Mutating a nanobody against Meteorin

The target, from isoform 2 of Meteorin: MLGACRPCSDAELLLAACTSDFVIHGTIHGVAHDTELQESVITVVVARVIRQTLPLFKEGSSEGQGRASIRTLLRCGVRPGPGSFLFMGWSRFGEAWLGCAPRFQEFSRVYSAALTTHLNPCEMALD

The starting nanobody (VHH): QVQLVESGGGLVQPGGSLRLSCAASGFTFSDYEMNWVRQPPGKGLEWVSAISADGDSTYYADSVEGRFTIIRDNDKKMVYLQMTSLKTEDTAVYYCARVDESHDLIWRDTIKPEGQGTQVTVSS

Modelled complex:
């Protein structure tokens, strides 16, 4: 559901964690907007790569390391902000595209609840 | 009832300075990331700046980085936007808005003005 520009539901988050081309834990370094391409590029600092199908992301060993780019539509109005996120999405033509990006703490709660009731679609190592 | 009241706008010349204020009530102010957004004449909302709930982190749109400073005072439930080196392109109605830090990062679309805003006009 690319281009929806809306938050993922709990069910969408749980499914995206299992089906996305990448799942990474990280923070936002910055967001650049390209009006010509109608895209925004989110620069993330990668704390952990939980899963990826292509080697687009590398973990940083300390502050300022492991930076990578995730693209989204300009009209979605993504902005930088504090906190850590679980970035999930798709690899297309060697580029990462955003699907869901919940707060890490929020996803952890959703996943824990799903795991307890055996509703999780797959097992994940979130640590 | 949630209320956000913006003030401090006015008419200034290019290169001038203004300080906008936002008084908050009706919610636990210290729990929320606060933002400034603006609406230039005939355009949609444009994000300007954000400050974390504890005030430790600040973020700015590229167009205002280095010229604007967002500040909050959790004791007084106030958010400020210190603007310097103002340009004609900064002409807009400015609004403050709150964001719950537990939400998804694409929540920009849910950052909605709740007050009437304050007009900033930069003109020679």
């Amino acid at each position: 559901m690319l281009g929806a520009c809306r938050p993922c539901s709990d069910a969408e988050l749980l499914l995206a964690a299992c089906t996305s081309d990448f799942v990474i834990h990280g923070t936002i370094h910055g967001v650049a907007h390209d009006t010509e391409l109608q895209e925004s590029v989110i620069t993330v600092v990668v704390a952990r790569v939980i899963r990826q199908t292509l080697p687009l992301f590398k973990e940083g060993s300390s502050e300022g390391q492991g930076r990578a780019s995730i693209r989204t539509l300009l009209r979605c109005g993504v902005r930088p902000g504090p906190g850590s996120f679980l970035f999930m999405g798709w690899s297309r033509f060697g580029e990462a595209w955003l699907g869901c990006a919940p707060r890490f703490q929020e996803f952890s709660r959703v996943y824990s609840a799903a795991l307890t009731t055996h509703l999780n679609p797959c097992e994940m190592a979130l640590d | 009832q949630v209320q956000l009241v913006e003030s401090g706008g006015g008419l200034v010349q290019p290169g001038g300075s203004l300080r906008l204020s936002c008084a908050a009530s009706g919610f636990t102010f210290s729990d929320y990331e606060m933002n400034w957004v603006r609406q230039p004449p005939g355009k949609g909302l444009e994000w300007v700046s954000a400050i974390s709930a504890d005030g430790d982190s600040t973020y700015y749109a590229d167009s205002v980085e280095g010229r604007f400073t967002i500040i909050r005072d959790n004791d007084k439930k106030m958010v400020y936007l210190q603007m310097t080196s103002l340009k004609t392109e900064d002409t807009a109605v400015y609004y403050c808005a709150r964001v719950d830090e537990s939400h998804d990062l694409i929540w920009r679309d849910t950052i909605k003005p709740e007050g009437q805003g304050t007009q900033v006009t930069v003109s020679s």

The site consists mostly of target loops: Cys5 to Pro7, Gly77 to Pro82, and Ala101 and Arg103, with Ile28 and Phe85 on nearby strands. It offers nonpolar surface interspersed with positively charged arginines. Numbering is sequential along each chain and follows no antibody scheme.

At the start, the binder's Glu33 forms salt bridges with target Arg79 and Arg103, while its Trp47 and Tyr59 cover the target stretch from Arg79 to Pro82. Its long CDR3 loop reaches target Pro7, Gly77 and Val78, among others. All structures and outcomes here are computed predictions, not measurements. Each round mutates the reference, meaning the best binder so far, and is compared with it.

Round 1 puts aspartate in place of Ile106 and isoleucine in place of Asp109, and predicted affinity decreases. Ile106 rests against target Val78, whereas Asp109 only grazes target Cys5. The variant cannot be placed reliably, but a charge at 106 is plausibly a poor partner for valine.

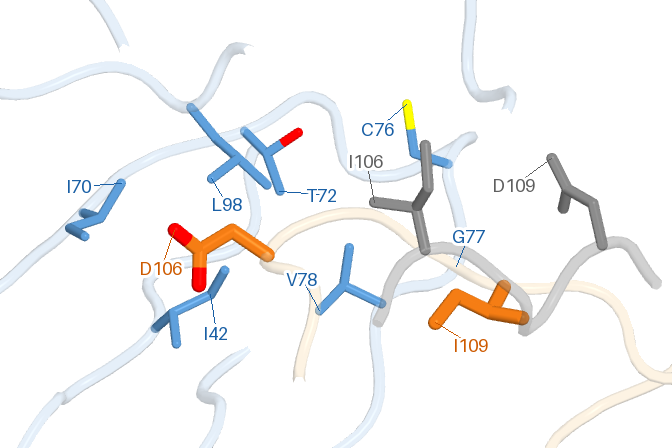
Aspartate at 106 and isoleucine at 109, overlaid on the reference pose near target Cys76 and Val78, with old side chains gray, new ones orange and target residues blue. Dashes in these pictures mark polar contacts in a single prediction; the discussion ignores those that don't recur across predictions.

In round 2, glutamine in place of Ser102 and tryptophan in place of Asp104 are predicted to diminish binding. Ser102 has little contact, while Asp104 lies against target Pro7 and Ala101. Tryptophan may be too large there, though the new pose is too uncertain to tell.

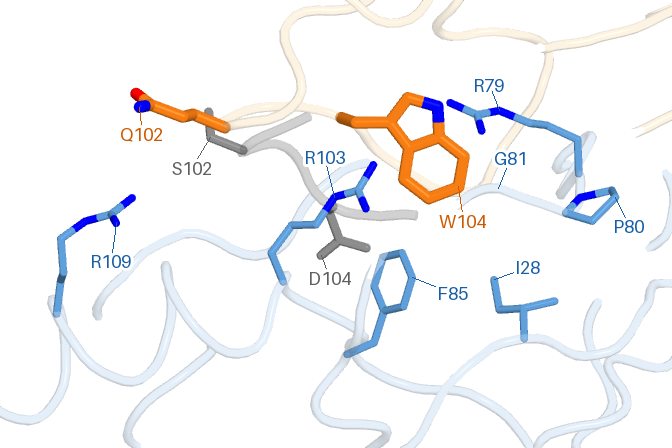
Glutamine at 102 and tryptophan at 104, overlaid on the reference pose near target Arg79, Phe85 and Arg103.

Round 3 tries tyrosine in place of Glu33 and tryptophan in place of Asp109, and predicted binding is weaker. No dependable pose emerges. A neutral tyrosine cannot replace Glu33's salt bridges to the target arginines, which is a likely cost.

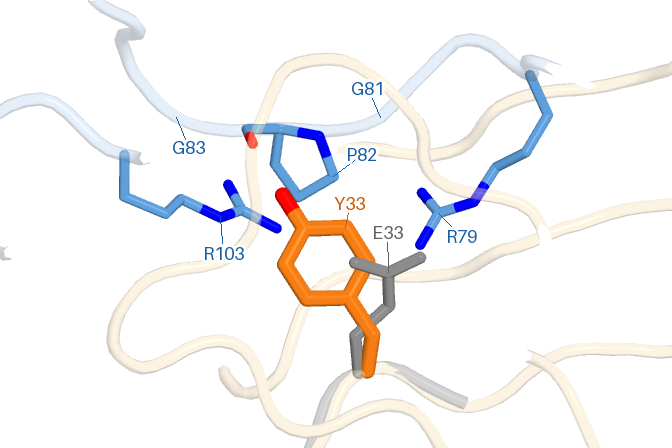
Tyrosine at 33, overlaid on the reference pose near target Arg79, Pro82 and Arg103.

Tryptophan in place of both Ser52 and Asp109, in round 4, is predicted to destabilize the complex. The small Ser52 sits against target Pro82, where an indole ring might not fit. The new contacts are unresolved, and either mutation could be responsible.

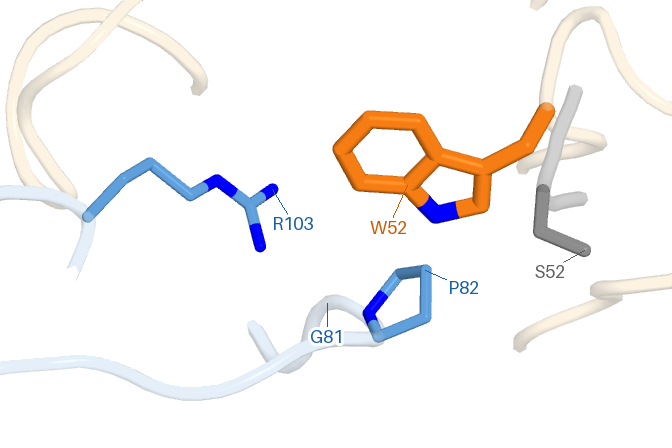
Tryptophan at 52 with target Gly81, Pro82 and Arg103.

Round 5 introduces tryptophan in place of Glu33 and asparagine in place of Val99, and predicted affinity falls. Val99 only brushes target Arg79, so losing Glu33's charge is again the more obvious suspect, although there is no trustworthy pose to check.

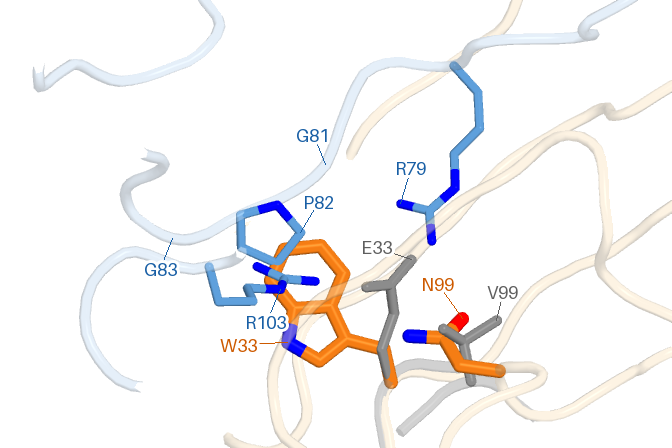
Tryptophan at 33 and asparagine at 99, overlaid on the reference pose near target Arg79 and Arg103.

With glutamine in place of Asn35 and tryptophan in place of Glu101, round 6 gives weaker predicted binding. Asn35 hardly reaches target Arg79, and Glu101 hydrogen-bonds to target Arg103 through its own backbone. These contacts do not explain the loss, and the variant's placement is uncertain. The starting design is still the reference.

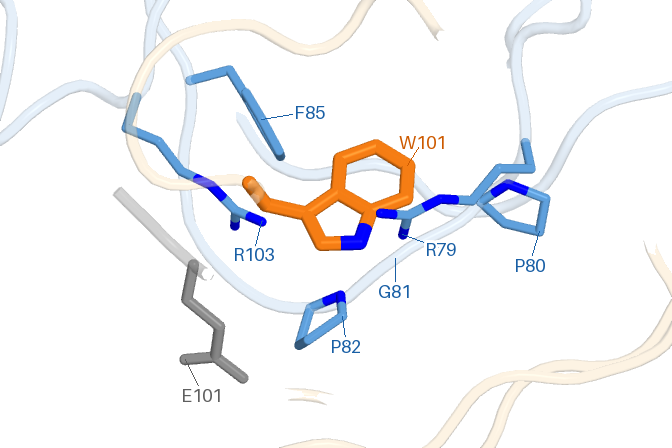
Tryptophan at 101, overlaid on the reference pose near target Arg79, Phe85 and Arg103.

Round 7 puts serine in place of Asp104 and tyrosine in place of Ile106, and predicted affinity increases. Ser104 keeps the contact with target Pro7 but gives up Ala101. Where isoleucine meets only target Val78, Tyr106 also spreads over Cys5, Arg6, Pro7 and Cys76. Its neighbors Leu105 and Trp107 gain backbone-to-backbone hydrogen bonds with target Arg79 and Gly77 respectively, and Trp107 leaves target Pro7. The broad ring appears to bridge two target segments, though the serine may contribute too. Both mutations enter the reference.

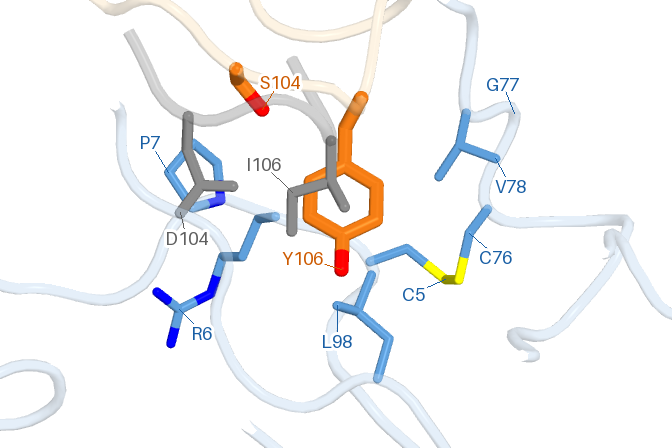
Serine at 104 and tyrosine at 106 with target Cys5, Arg6, Pro7, Cys76 and Val78.

In round 8, tryptophan in place of Asn35 and phenylalanine in place of Leu105 are predicted to destabilize the complex severely. Leu105 nestles against target Val78, Phe85 and Ala101, and Asn35 lies just within reach of target Arg79. Both replacements are bulkier, so crowding is a reasonable guess in the absence of a reliable pose.

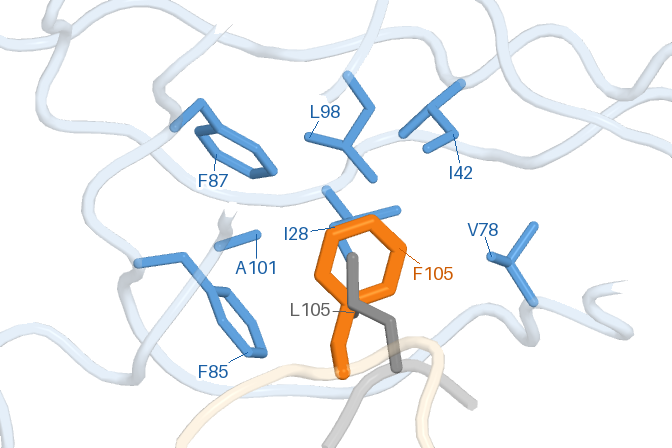
Phenylalanine at 105 with target Ile28, Val78, Phe85 and Ala101.

Round 9 tests serine in place of His103 and lysine in place of Asp109, and predicted binding is essentially unchanged. Ser103 makes a backbone hydrogen bond to target Arg103, which the histidine only skims. Lys109 keeps the aspartate's contact with target Pro7 but not with Arg6, and binder Glu33 loses its salt bridge to target Arg103. Gains and losses may cancel, and neither mutation is kept.

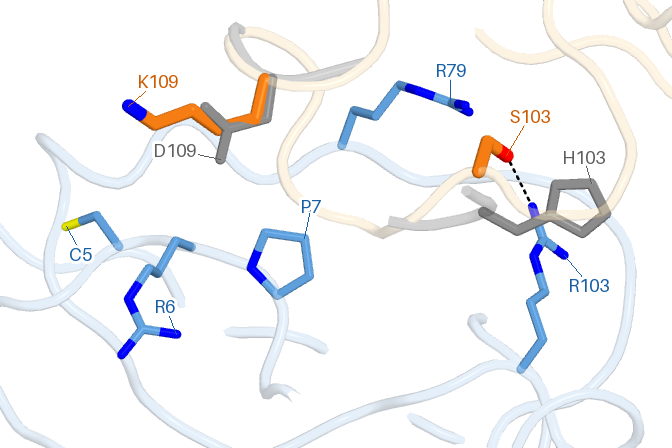
Serine at 103 and lysine at 109 with target Arg6, Pro7 and Arg103.

Aspartate in place of Ser102 and tyrosine in place of Thr110, in round 10, are predicted to boost binding greatly. Thr110 scarcely meets target Arg79, whereas the longer Tyr110 hydrogen-bonds to it. Position 102 has no steady contact before or after, but the adjacent His103 gains backbone and side-chain hydrogen bonds to target Arg103. Aspartate might help by shaping the loop or complementing the site's positive charge, and its share cannot be separated from tyrosine's. The gain comes although the binder loses Glu33's salt bridge to target Arg103, Ser52's contact with target Pro82 and Leu105's backbone bond to target Arg79. This becomes the reference.

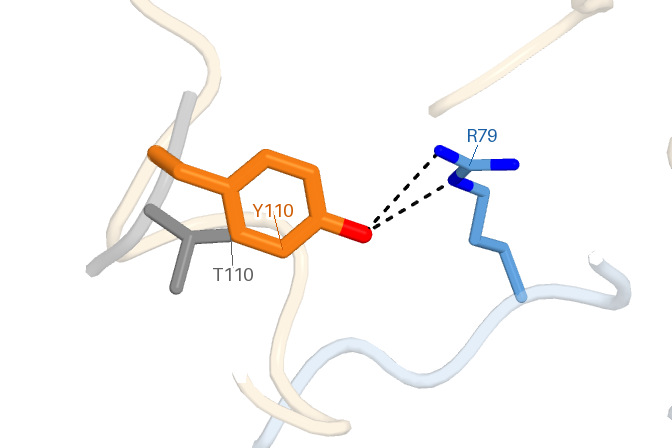
Tyrosine at 110 with target Arg79.

Round 11 puts valine in place of Ser104 and isoleucine in place of Leu105, and predicted affinity drops sharply. Position 104 moves from target Pro7 to Phe85 and Arg103, while 105 keeps target Val78 and trades Phe85 for Ile28. Both gain backbone bonds to target Arg79, but the binder's His103 and Tyr110 lose their hydrogen bonds. Two side chains branched close to the backbone may reshape the loop at the expense of more useful contacts.

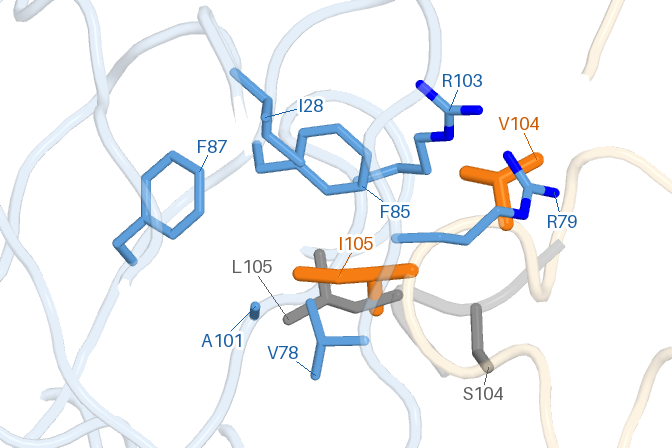
Valine at 104 and isoleucine at 105 with target Ile28, Val78, Arg79 and Phe85.

With isoleucine in place of Tyr106 and aspartate in place of Tyr110, round 12 gives much weaker predicted binding. The pose shifts, and Ile106 leaves the tyrosine's patch for target Ile28 and Ala101, with a backbone bond to Arg79. Binder Trp107 loses its backbone pairing with target Gly77. Asp110 finds no steady partner, even though its charge would seem to suit target Arg79.

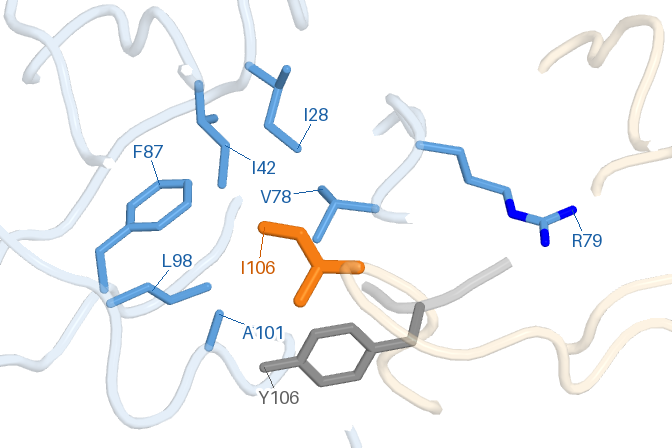
Isoleucine at 106 with target Ile28, Val78, Arg79 and Ala101.

Round 13 combines tyrosine in place of Arg108 with aspartate in place of Tyr110, which is predicted to diminish binding markedly. In the reference, Arg108 only skirts target Leu74 to Gly77. Removing Tyr110's bond to target Arg79 is a plausible cause, but the variant's contacts cannot be assigned.

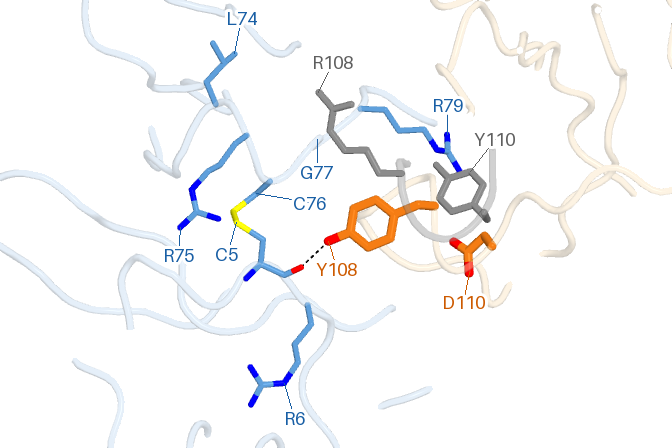
Tyrosine at 108 and aspartate at 110 with target Leu74 to Gly77 and Arg79.

In round 14, aspartate goes in place of Ser104 and isoleucine in place of Tyr106, and predicted affinity decreases steeply. This reverses round 7 and leaves no convincing pose. The pair's packing around target Pro7 apparently still matters with Asp102 and Tyr110 present in the binder.

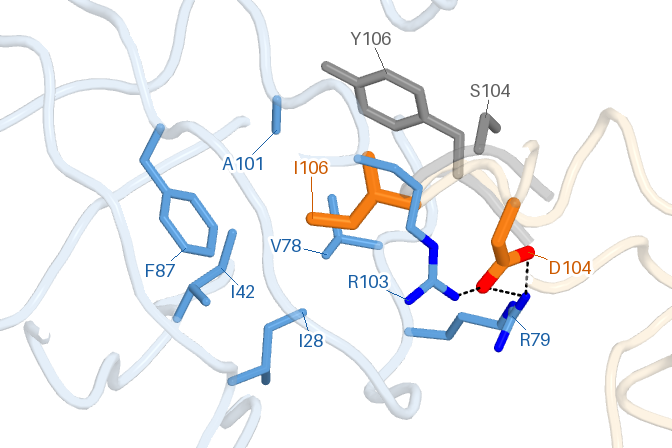
Aspartate at 104 and isoleucine at 106 with target Val78, Arg79 and Ala101.

Round 15 puts aspartate in place of both Glu33 and Tyr110 and is predicted to destabilize the complex substantially. Asp33 touches target Pro82 and lacks glutamate's salt bridge to Arg79, and Asp110 fails to replace tyrosine's bond to that same arginine. Binder His103 also loses its side-chain bond to target Arg103. Aspartate may simply be too short at both positions.

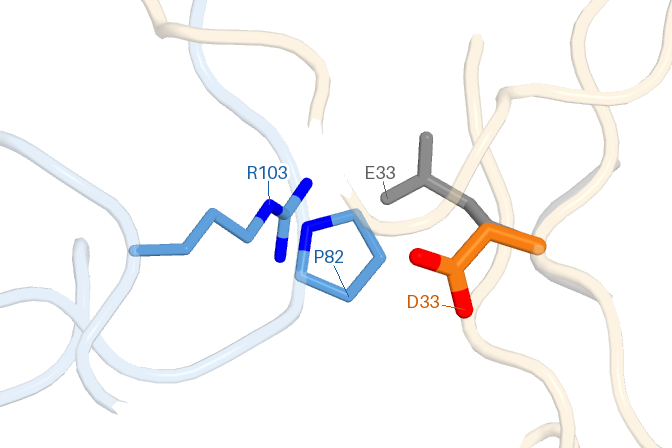
Aspartate at 33 with target Pro82 and Arg103, with the reference binder overlaid on the new pose.

Isoleucine in place of Tyr59 and threonine in place of Asp109, in round 16, make predicted binding far weaker. Ile59 still covers target Pro80 to Pro82, and 109 merely swaps a glancing contact with target Pro7 for one with Cys5, so the local contacts explain little. The cost may lie elsewhere: binder His103 loses its bonds to target Arg103, and binder Trp107 its backbone pairing with target Gly77. New bonds from the binder's Glu33 and Asn35 to the target arginines do not appear to compensate.

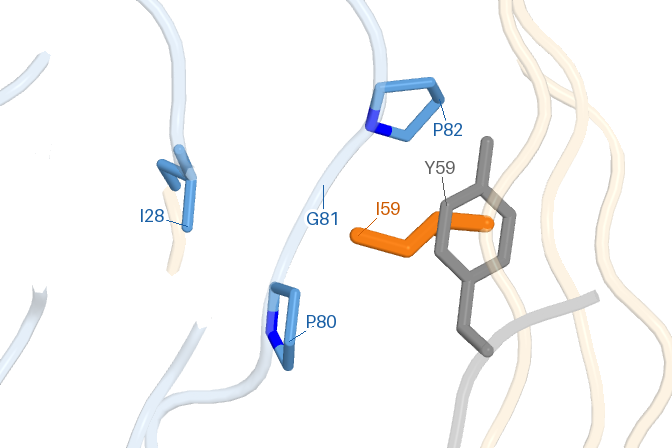
Isoleucine at 59 with target Pro80, Gly81 and Pro82.

The best design is the one from round 10, carrying Asp102, Ser104, Tyr106 and Tyr110. Its predicted binding is far stronger than the starting design's, with moderate confidence in the modelled interface.

Its sequence: QVQLVESGGGLVQPGGSLRLSCAASGFTFSDYEMNWVRQPPGKGLEWVSAISADGDSTYYADSVEGRFTIIRDNDKKMVYLQMTSLKTEDTAVYYCARVDEDHSLYWRDYIKPEGQGTQVTVSS

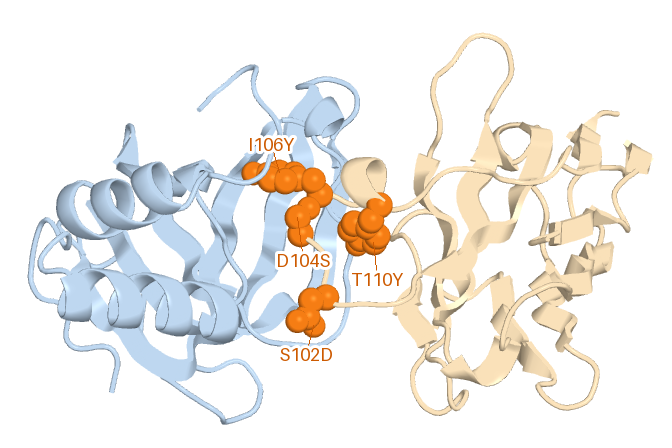
The whole final complex, with the target pale blue, the binder pale orange and the mutated side chains as orange spheres.

For this target, the predictions favor surrounding its Arg79 with binder side chains long enough to reach it: glutamate at 33 for a salt bridge, tyrosine at 110 for a hydrogen bond, and tryptophans at 47 and 107 for packing. They also favor tyrosine at 106, paired with a small serine at 104, across the target patch around Pro7 and Cys76. Leucine at 105 suits target Val78 and Phe85, and tyrosine at 59 covers target Pro80 to Pro82. The preferred loop carries Asp102, bonds His103 to target Arg103, and pairs Trp107's backbone with target Gly77.

The predictions disfavor aromatics or aspartate at 33, aspartate at 110, smaller side chains at 106, added bulk at 35, 52, 104 or 105, and the valine and isoleucine pair at 104 and 105. Because every mutation comes with a partner, these single-position preferences remain inferences.